Reshaping an antibody against the exonuclease VII small subunit

The starting design was an antibody Fv, a pair of heavy and light variable domains, set against the largely helical small subunit of exodeoxyribonuclease 7 from Eubacteriales.

Target sequence: MAAKMTYEQAMARLEEIVTKLDDGSLPLDESIKLFEESTKLASFCNTSLEKAKLKITELSEKQET

Starting design: VH: QVQLQQSGAELARPGASVKLSCKASGYTEALTTTNWVKQRTGQGLEWIGEIVPYFDLTYYNEKFKGKATLTADKSSSTAYMQLSSLTSEDSAVYFCTRVNLIPTGGSRTEWYWGQGTLVTVSA VL: QAVVTQESALTTSPGETVTLTCRSSTGAVTRRRYVNWVQEKPDHLFTGLIGGTSNLIPGVPARFSGSLIGDKAALTITGAQTEDEAIYFCALLHGSPLVFGGGTKLTVL

Predicted structure:
Amino acid sequence: MAAKMTYEQAMARLEEIVTKLDDGSLPLDESIKLFEESTKLASFCNTSLEKAKLKITELSEKQET
Amino acid sequence: QVQLQQSGAELARPGASVKLSCKASGYTEALTTTNWVKQRTGQGLEWIGEIVPYFDLTYYNEKFKGKATLTADKSSSTAYMQLSSLTSEDSAVYFCTRVNLIPTGGSRTEWYWGQGTLVTVSA
Amino acid sequence: QAVVTQESALTTSPGETVTLTCRSSTGAVTRRRYVNWVQEKPDHLFTGLIGGTSNLIPGVPARFSGSLIGDKAALTITGAQTEDEAIYFCALLHGSPLVFGGGTKLTVL
């Protein structure tokens, strides 16, 4: 049973990562990993938003019929 | 209700390695990270590292780089920590903990701890 | 290298209100530090109490509350009970590592 990530969880982790990076006390290699994670989270969020836009479009098309 | 079940106590000799486990049950949130914490008798808590299984990423406290190795098996919701080249300084109770911190909004924050695994290193 | 400081010990009585504090060496404790409070009872029994400064973790009694007071984070127990006798740790987010305070031993007599 693979767990599913939610948009809200991804946004919360992004906010945490921003705080860690903004703090400025990290070794460079740890900062690079946080940036990598943030990029993956942002991609997930973008994909989630695109799916939501598609669903809204489908609902609008049903109402026009 | 979340439960973190850690593996049993370890007795090891100097120079050996041990692998501790931490299995989650009761929920399966994909982004839940697993943190590992060390507690020596009469001392405070030390953060060892964090693993993010969803992205296969690990973060370490500089003090524990080379000592601890974090892995996970997503299919079983189990996180692992291997401690290598054991010395008496590694004798401690080790905890796994899962934290979901929501810095904004009304969502509930979750912070669950395992029962701890005692590691004893004796000559 | 941040240092998180807590009172080493506090004593209270059943029914009284007690406040534990958590201070950071790097400056005022703000919500961006995601202050968390955890209770340790005998035999290494850890229970999370507060996350994100003030968010009560499900199942934790309502007498526990978290806040920011001045430059510090605070855990307040309103109407302490004998079962609240424990060690209380705060944890702050400082860069990559969670930084723990040394713990406050609360005695309820």

Residues are numbered sequentially along each chain, without an antibody numbering scheme. All structures and binding outcomes here were computed, and none was measured.

Heavy CDR-H1 lay near the target's N-terminus, while CDR-H2 covered the helix carrying target Lys33 to Leu41. CDR-H3 touched target Ala12 and Glu15, and the light chain met the stretch from target Thr19 to Leu26. Each variant was compared with the baseline, the best design up to that point.

The first variant combined heavy p.Phe55Gly with heavy p.Ile102Trp, and predicted affinity was lower. Heavy Phe55 had rested against target Glu37, Lys40 and Leu41, whereas heavy Ile102 only grazed target Ala12. The variant could not be placed reliably. Removing a well-seated ring and adding bulk to CDR-H3 were both plausible causes.

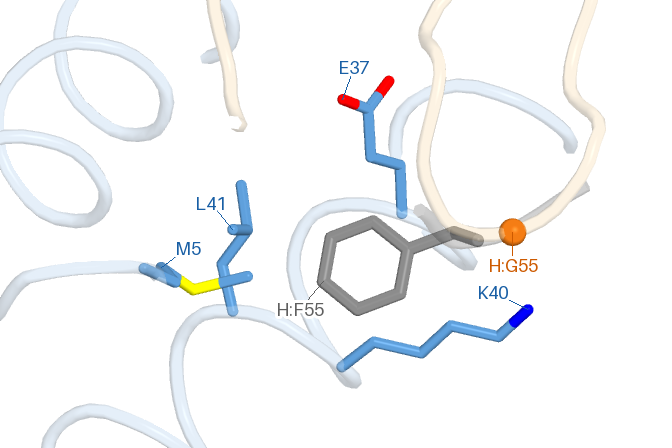
Heavy p.Phe55Gly beside target Met5, Glu37, Lys40 and Leu41, with the old side chain gray, the new one orange and target residues blue. Each close-up shows one of several predicted models, with close polar atoms joined by dashes; some don't hold up in repeat predictions, and the text doesn't count them.

Heavy p.Leu31Thr with light p.Arg32Ser gave a predicted loss. Heavy Leu31 had nestled among target Met5, Gln9 and Arg13, and light Arg32 had formed a salt bridge with target Asp22. No dependable pose emerged, so the smaller nonpolar surface and the missing charge could not be told apart as explanations.

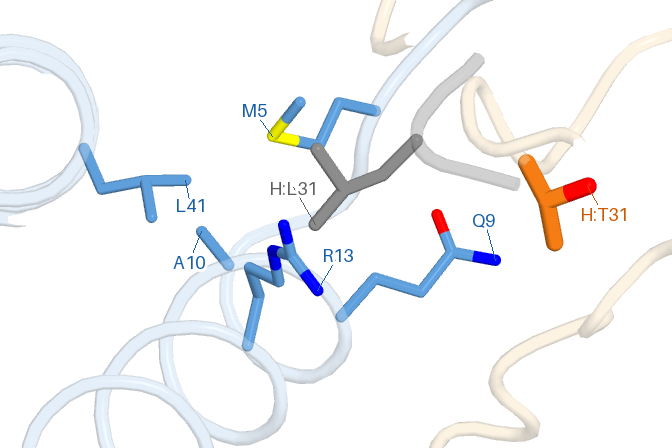
Heavy p.Leu31Thr with target Met5, Gln9, Ala10, Arg13 and Leu41.

Heavy p.Pro103Asp left predicted affinity about the same. The proline had leaned on target Ala12 and Glu15, while the aspartate found no lasting partner. That patch of contact apparently contributed little, and the baseline stayed as it was.

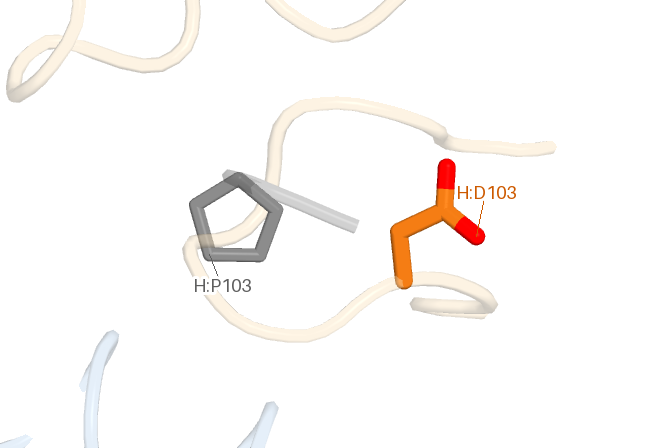
Heavy p.Pro103Asp, with the old binder laid onto the new pose and no target residue close enough to draw.

Light p.Leu93Val also made little predicted difference. The leucine had reached target Thr19 and Lys20, but the shorter valine just brushed target Glu16. New contacts elsewhere, heavy Phe55 with target Met5 and heavy Leu101 with target Glu16, may have compensated.

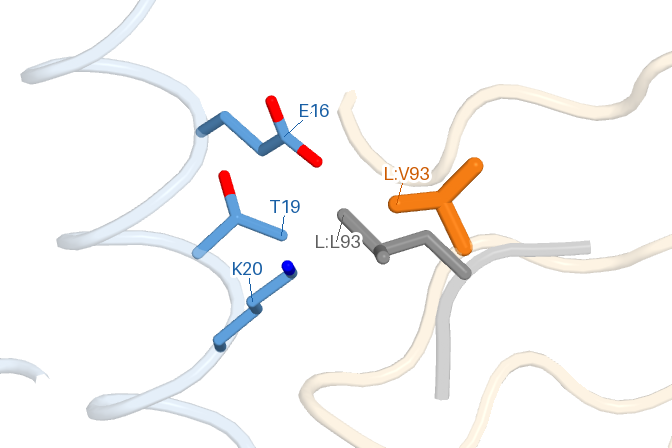
Light p.Leu93Val with target Glu16, Thr19 and Lys20.

Pairing heavy p.Pro103Gln with light p.Tyr34His was predicted to be roughly neutral. The proline's contacts went again, as did the contact of light Tyr34 with target Thr19, and neither replacement engaged the target consistently. Heavy Leu101 settled against target Ala12. The starting design remained the baseline.

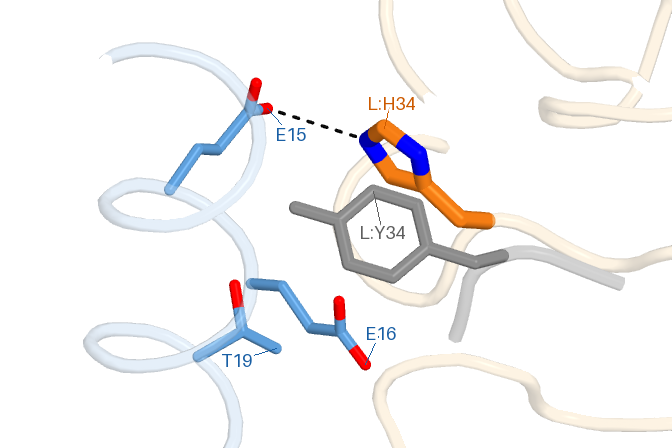
Light p.Tyr34His with target Glu15, Glu16 and Thr19.

Heavy p.Leu101Tyr together with light p.Ser96Asn produced a predicted gain. Heavy Leu101 had hardly reached target Ala12, but the tyrosine lay along target Ala12, Arg13 and Glu16 and hydrogen-bonded to the latter two. Light Asn96 kept the serine's contact with target Leu26 and added hydrogen bonds to target Lys20 and Glu30. Both side chains can donate and accept hydrogen bonds, which probably suited this surface of mixed charges, though their shares of the gain were unknown. Both changes entered the baseline.

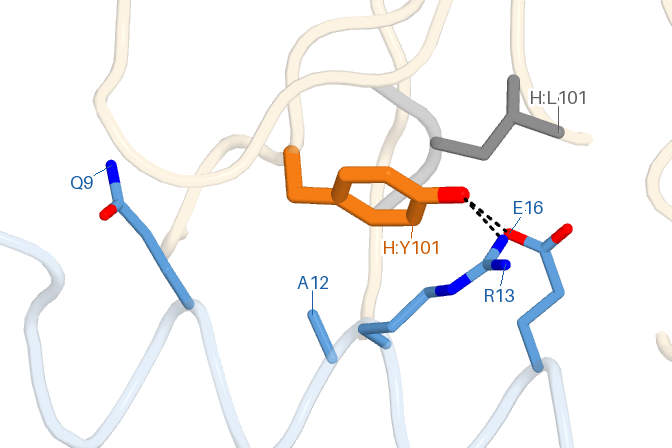
Heavy p.Leu101Tyr with target Gln9, Ala12, Arg13 and Glu16, the old binder laid onto the new pose.

With heavy p.Leu57Trp and light p.Arg32Val, predicted affinity was much lower. Heavy Leu57 had sat against target Glu37, and light Arg32 had paired with target Asp22. The variant had no trustworthy pose. Tryptophan may have crowded the helix, and valine could not form the salt bridge, but neither change was tested alone.

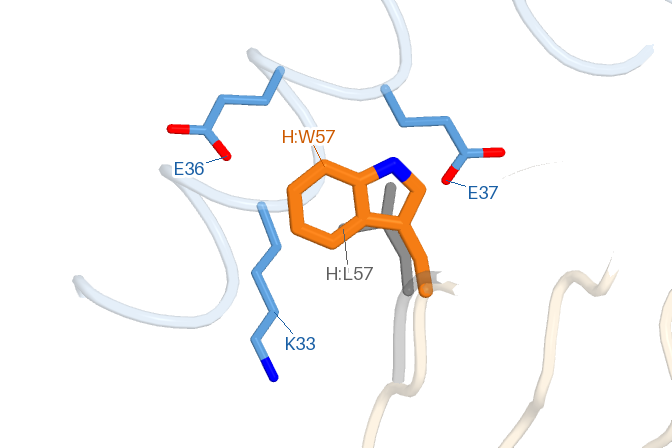
Heavy p.Leu57Trp with target Lys33, Glu36 and Glu37.

Heavy p.Ala30Gly brought no appreciable predicted change. The alanine had fitted against target Ala3, Lys4 and Met5, and glycine only skimmed these and target Gln9. The backbone of heavy Leu31 took over from heavy Glu29 in hydrogen-bonding to target Gln9, while light Asn96 lost its bond to target Glu30. The methyl group seemed dispensable, but the baseline kept it.

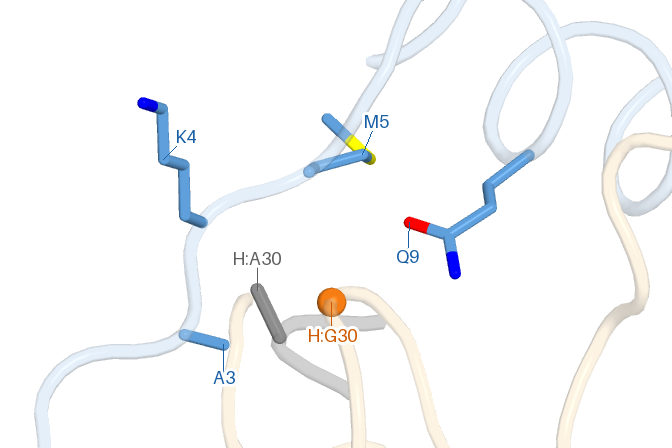
Heavy p.Ala30Gly with target Ala3, Lys4, Met5 and Gln9.

Heavy p.Glu50Tyr was expected to reduce affinity sharply. The glutamate had formed salt bridges with target Arg13 and Lys20, despite having the like-charged target Glu16 nearby. With tyrosine, no convincing arrangement was found. A large neutral ring was probably a poor substitute for a carboxylate facing these positive side chains.

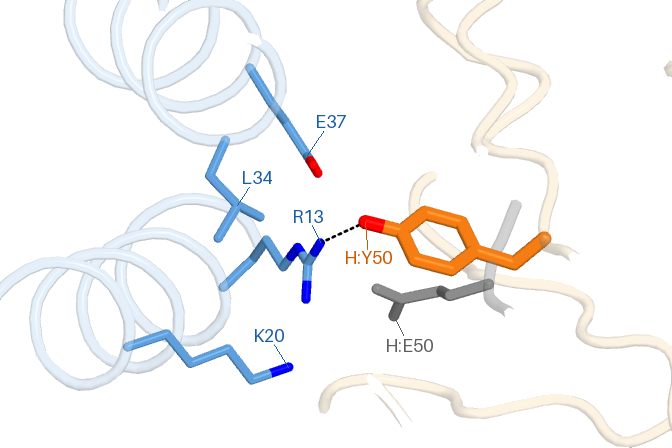
Heavy p.Glu50Tyr with target Arg13, Lys20, Leu34 and Glu37.

Predicted affinity was higher with heavy p.Leu31Phe, which joined the baseline. Phenylalanine retained the leucine's contacts with target Met5 and Arg13 but gave up target Gln9, and heavy Ala30 lost touch with target Met5. Those contacts alone did not explain the gain. One possibility is that a flat ring fitted the methionine and arginine side chains better than leucine had.

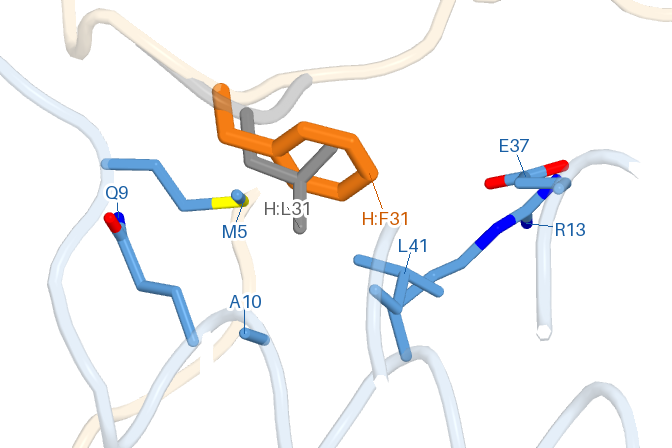
Heavy p.Leu31Phe with target Met5, Gln9, Ala10, Arg13, Glu37 and Leu41.

Combining heavy p.Tyr59Ile and light p.Tyr34His led to a large predicted loss. Heavy Tyr59 had lain against target Lys33 and Leu34, hydrogen-bonding to the backbone of that lysine and to target Glu37. Isoleucine touched target Glu30, Lys33 and Leu34 but made no such bonds. Light Tyr34 had by now engaged target Glu16 and the backbone of target Glu15 and Glu16, where histidine made only glancing contact. A new backbone bond from light Asn96 to target Ser25 did not make up the difference. The histidine's earlier tolerance cast suspicion on heavy position 59, although that had been on a different baseline.

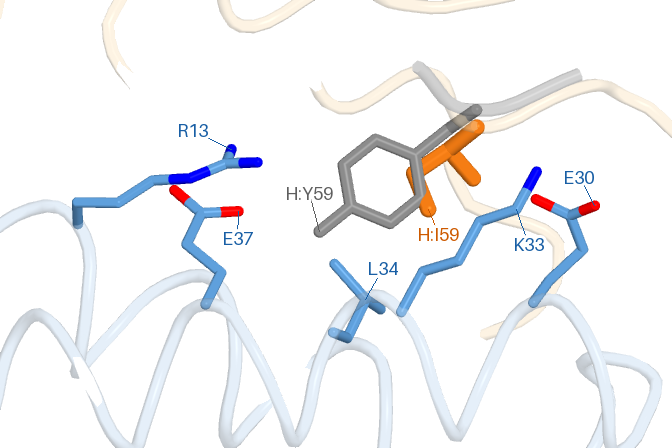
Heavy p.Tyr59Ile with target Arg13, Glu30, Lys33, Leu34 and Glu37.

Light p.Arg32His with light p.Gly95Ser left predicted affinity essentially level. The histidine traded the salt bridge to target Asp22 for a faint contact with target Thr19. The serine lost glycine's backbone hydrogen bond to target Asp23, only grazing that residue and target Lys20. Light Tyr34 and Leu93 also shed contacts, while light His94 met target Glu16 and Thr19, and light Asn96 met target Lys20. This edge seemed able to rearrange, and the Asp22 bridge was apparently not essential. Neither change was kept.

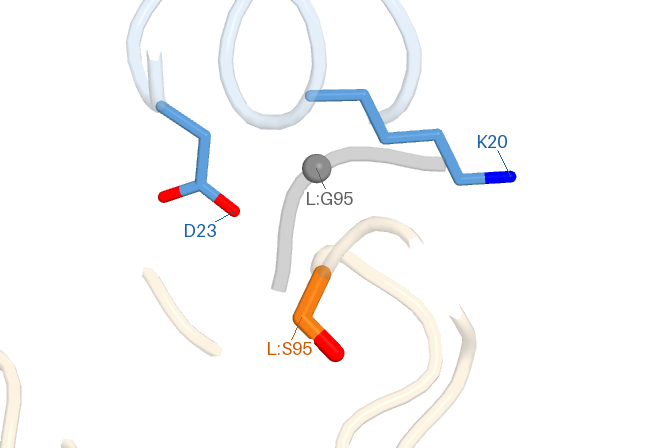
Light p.Gly95Ser with target Lys20 and Asp23, the old binder laid onto the new pose.

Heavy p.Tyr59Val, on its own, caused a steep predicted loss, and the complex could not be modelled with confidence. Valine has neither the reach nor the hydroxyl of the tyrosine that had engaged target Lys33, Leu34 and Glu37. The result showed that a change at this position alone could be very costly.

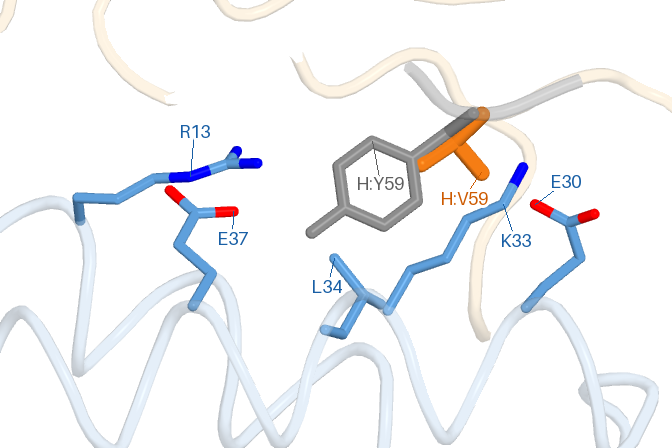
Heavy p.Tyr59Val with target Arg13, Glu30, Lys33, Leu34 and Glu37.

Heavy p.Tyr59Arg was likewise expected to reduce affinity greatly. Arginine still lay against target Lys33 and Leu34, but it lacked the tyrosine's hydrogen bonds and brought positive charge near target Arg13 and Lys20. Heavy Glu62 also parted from target Pro27. Repulsion may have added to the cost, but the thread common to isoleucine, valine and arginine was the absence of a ring with a well-placed hydroxyl.

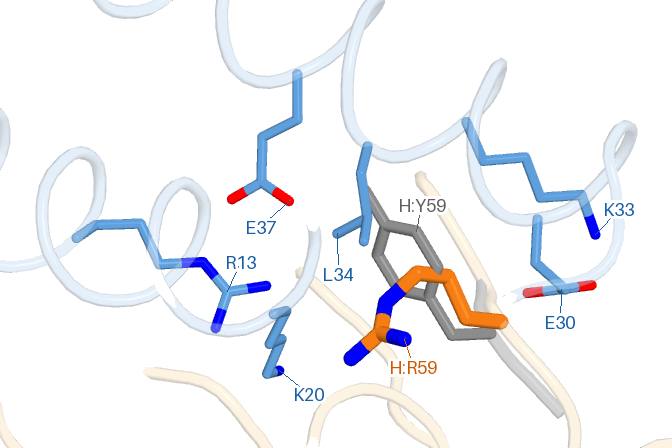
Heavy p.Tyr59Arg with target Arg13, Lys20, Glu30, Lys33, Leu34 and Glu37.

Next door, heavy p.Thr58Ala had little effect on predicted affinity and was not adopted. The hydrogen bond to target Lys33 came from the binder's backbone, so alanine preserved it. Heavy Tyr59 gained contact with target Glu30, and heavy Glu50 no longer sat close to target Glu16, without a clear net benefit.

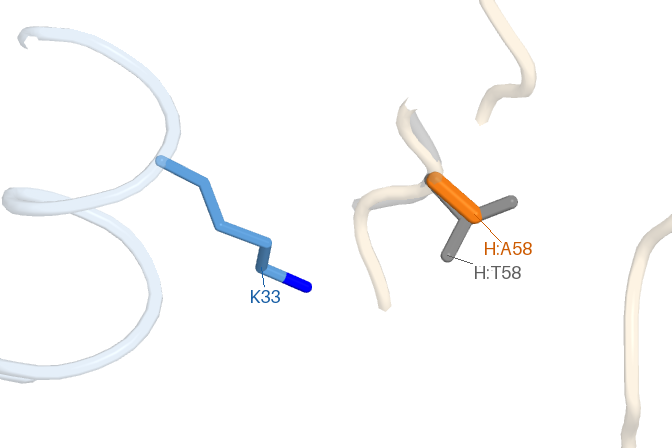
Heavy p.Thr58Ala with target Lys33.

Heavy p.Gly106Ser plus light p.Asn96Gly lowered predicted affinity. Heavy Gly106 had been in marginal contact with target Ala12 and Glu15, and serine made no persistent contact. Light Gly96 lost the asparagine's hydrogen bond to target Glu30 and merely brushed target Lys20 and Leu26. That lost bond was a plausible contributor, but an effect of the serine on CDR-H3 could not be excluded.

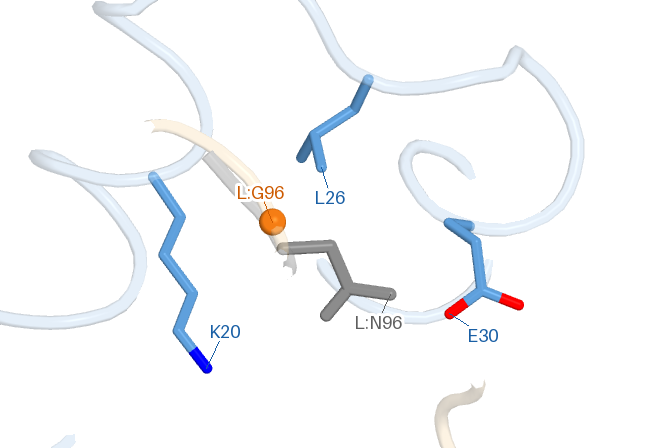
Light p.Asn96Gly with target Lys20, Leu26 and Glu30.

For heavy p.Gly105Ala, the prediction was virtually unchanged. Neither residue held on to the target, so the added methyl group presumably had nothing to offer the interface. The baseline kept its glycine.

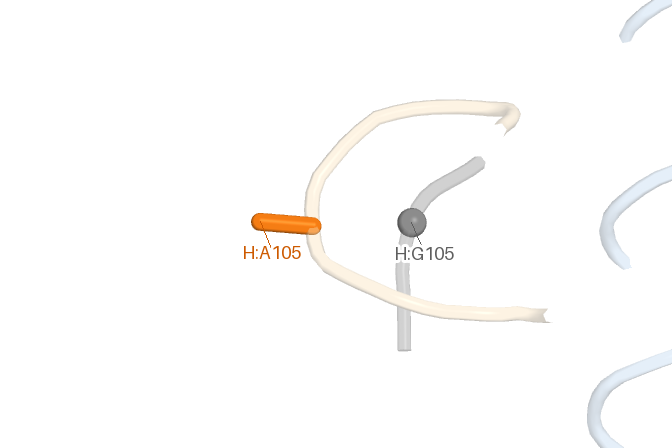
Heavy p.Gly105Ala, with no target residue close enough to draw.

Heavy p.Gly106Pro was expected to enhance affinity and became the baseline. Proline gave up the glycine's slight contacts with target Ala12 and Glu15 and formed no stable ones itself. However, heavy Arg108 now lay against target Ala12 and made a salt bridge with target Glu15, and heavy Tyr54 hydrogen-bonded to the backbone of target Met5. Proline restricts backbone geometry, so it may have held CDR-H3 in a shape that presented the arginine, something serine would be less likely to do.

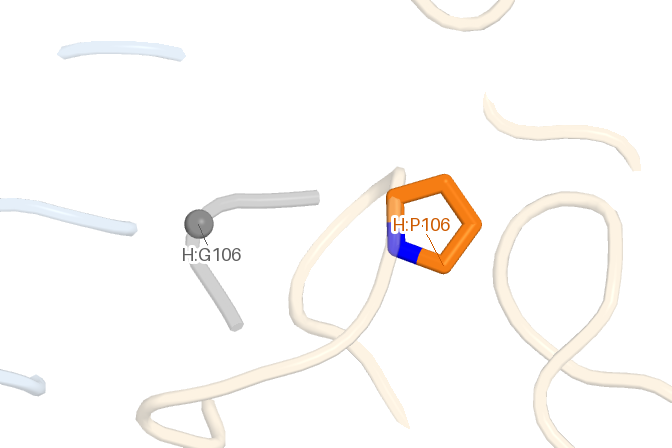
Heavy p.Gly106Pro, with the old binder laid onto the new pose and no target residue close enough to draw.

That variant was the best overall, carrying heavy p.Leu31Phe, p.Leu101Tyr and p.Gly106Pro along with light p.Ser96Asn. Its predicted affinity was much higher than that of the starting design, and its modelled interface was of moderate confidence.

Final design: VH: QVQLQQSGAELARPGASVKLSCKASGYTEAFTTTNWVKQRTGQGLEWIGEIVPYFDLTYYNEKFKGKATLTADKSSSTAYMQLSSLTSEDSAVYFCTRVNYIPTGPSRTEWYWGQGTLVTVSA VL: QAVVTQESALTTSPGETVTLTCRSSTGAVTRRRYVNWVQEKPDHLFTGLIGGTSNLIPGVPARFSGSLIGDKAALTITGAQTEDEAIYFCALLHGNPLVFGGGTKLTVL

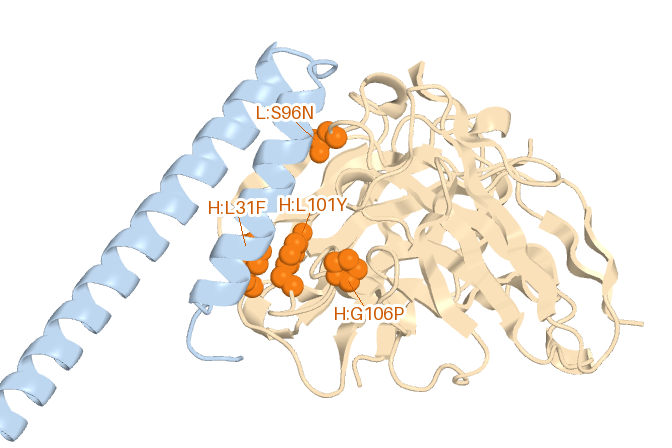
The whole final complex, with the target pale blue, the binder pale orange and side chains that differ from the start as orange spheres.

For this target, the predictions most clearly favored tyrosine at heavy 59, against target Lys33, Leu34 and Glu37, and glutamate at heavy 50, facing target Arg13 and Lys20. They also favored phenylalanine at heavy 31 beside target Met5 and Arg13, and proline at heavy 106, with heavy Arg108 reaching target Glu15. Tyrosine at heavy 101 and asparagine at light 96 were favored as a pair, offering hydrogen bonds to target Arg13, Glu16 and Glu30. Heavy Phe55 and Leu57 looked worth keeping, though that evidence came only from paired changes.

The predictions argued against aliphatic or positive side chains at heavy 59 and against a bulky neutral one at heavy 50. They were more forgiving at heavy 30, 58, 103 and 105 and at light 93. Overall, they favored aromatic rings laid along the target's long side chains, with charges and hydrogen bonds matched to its acidic and basic residues.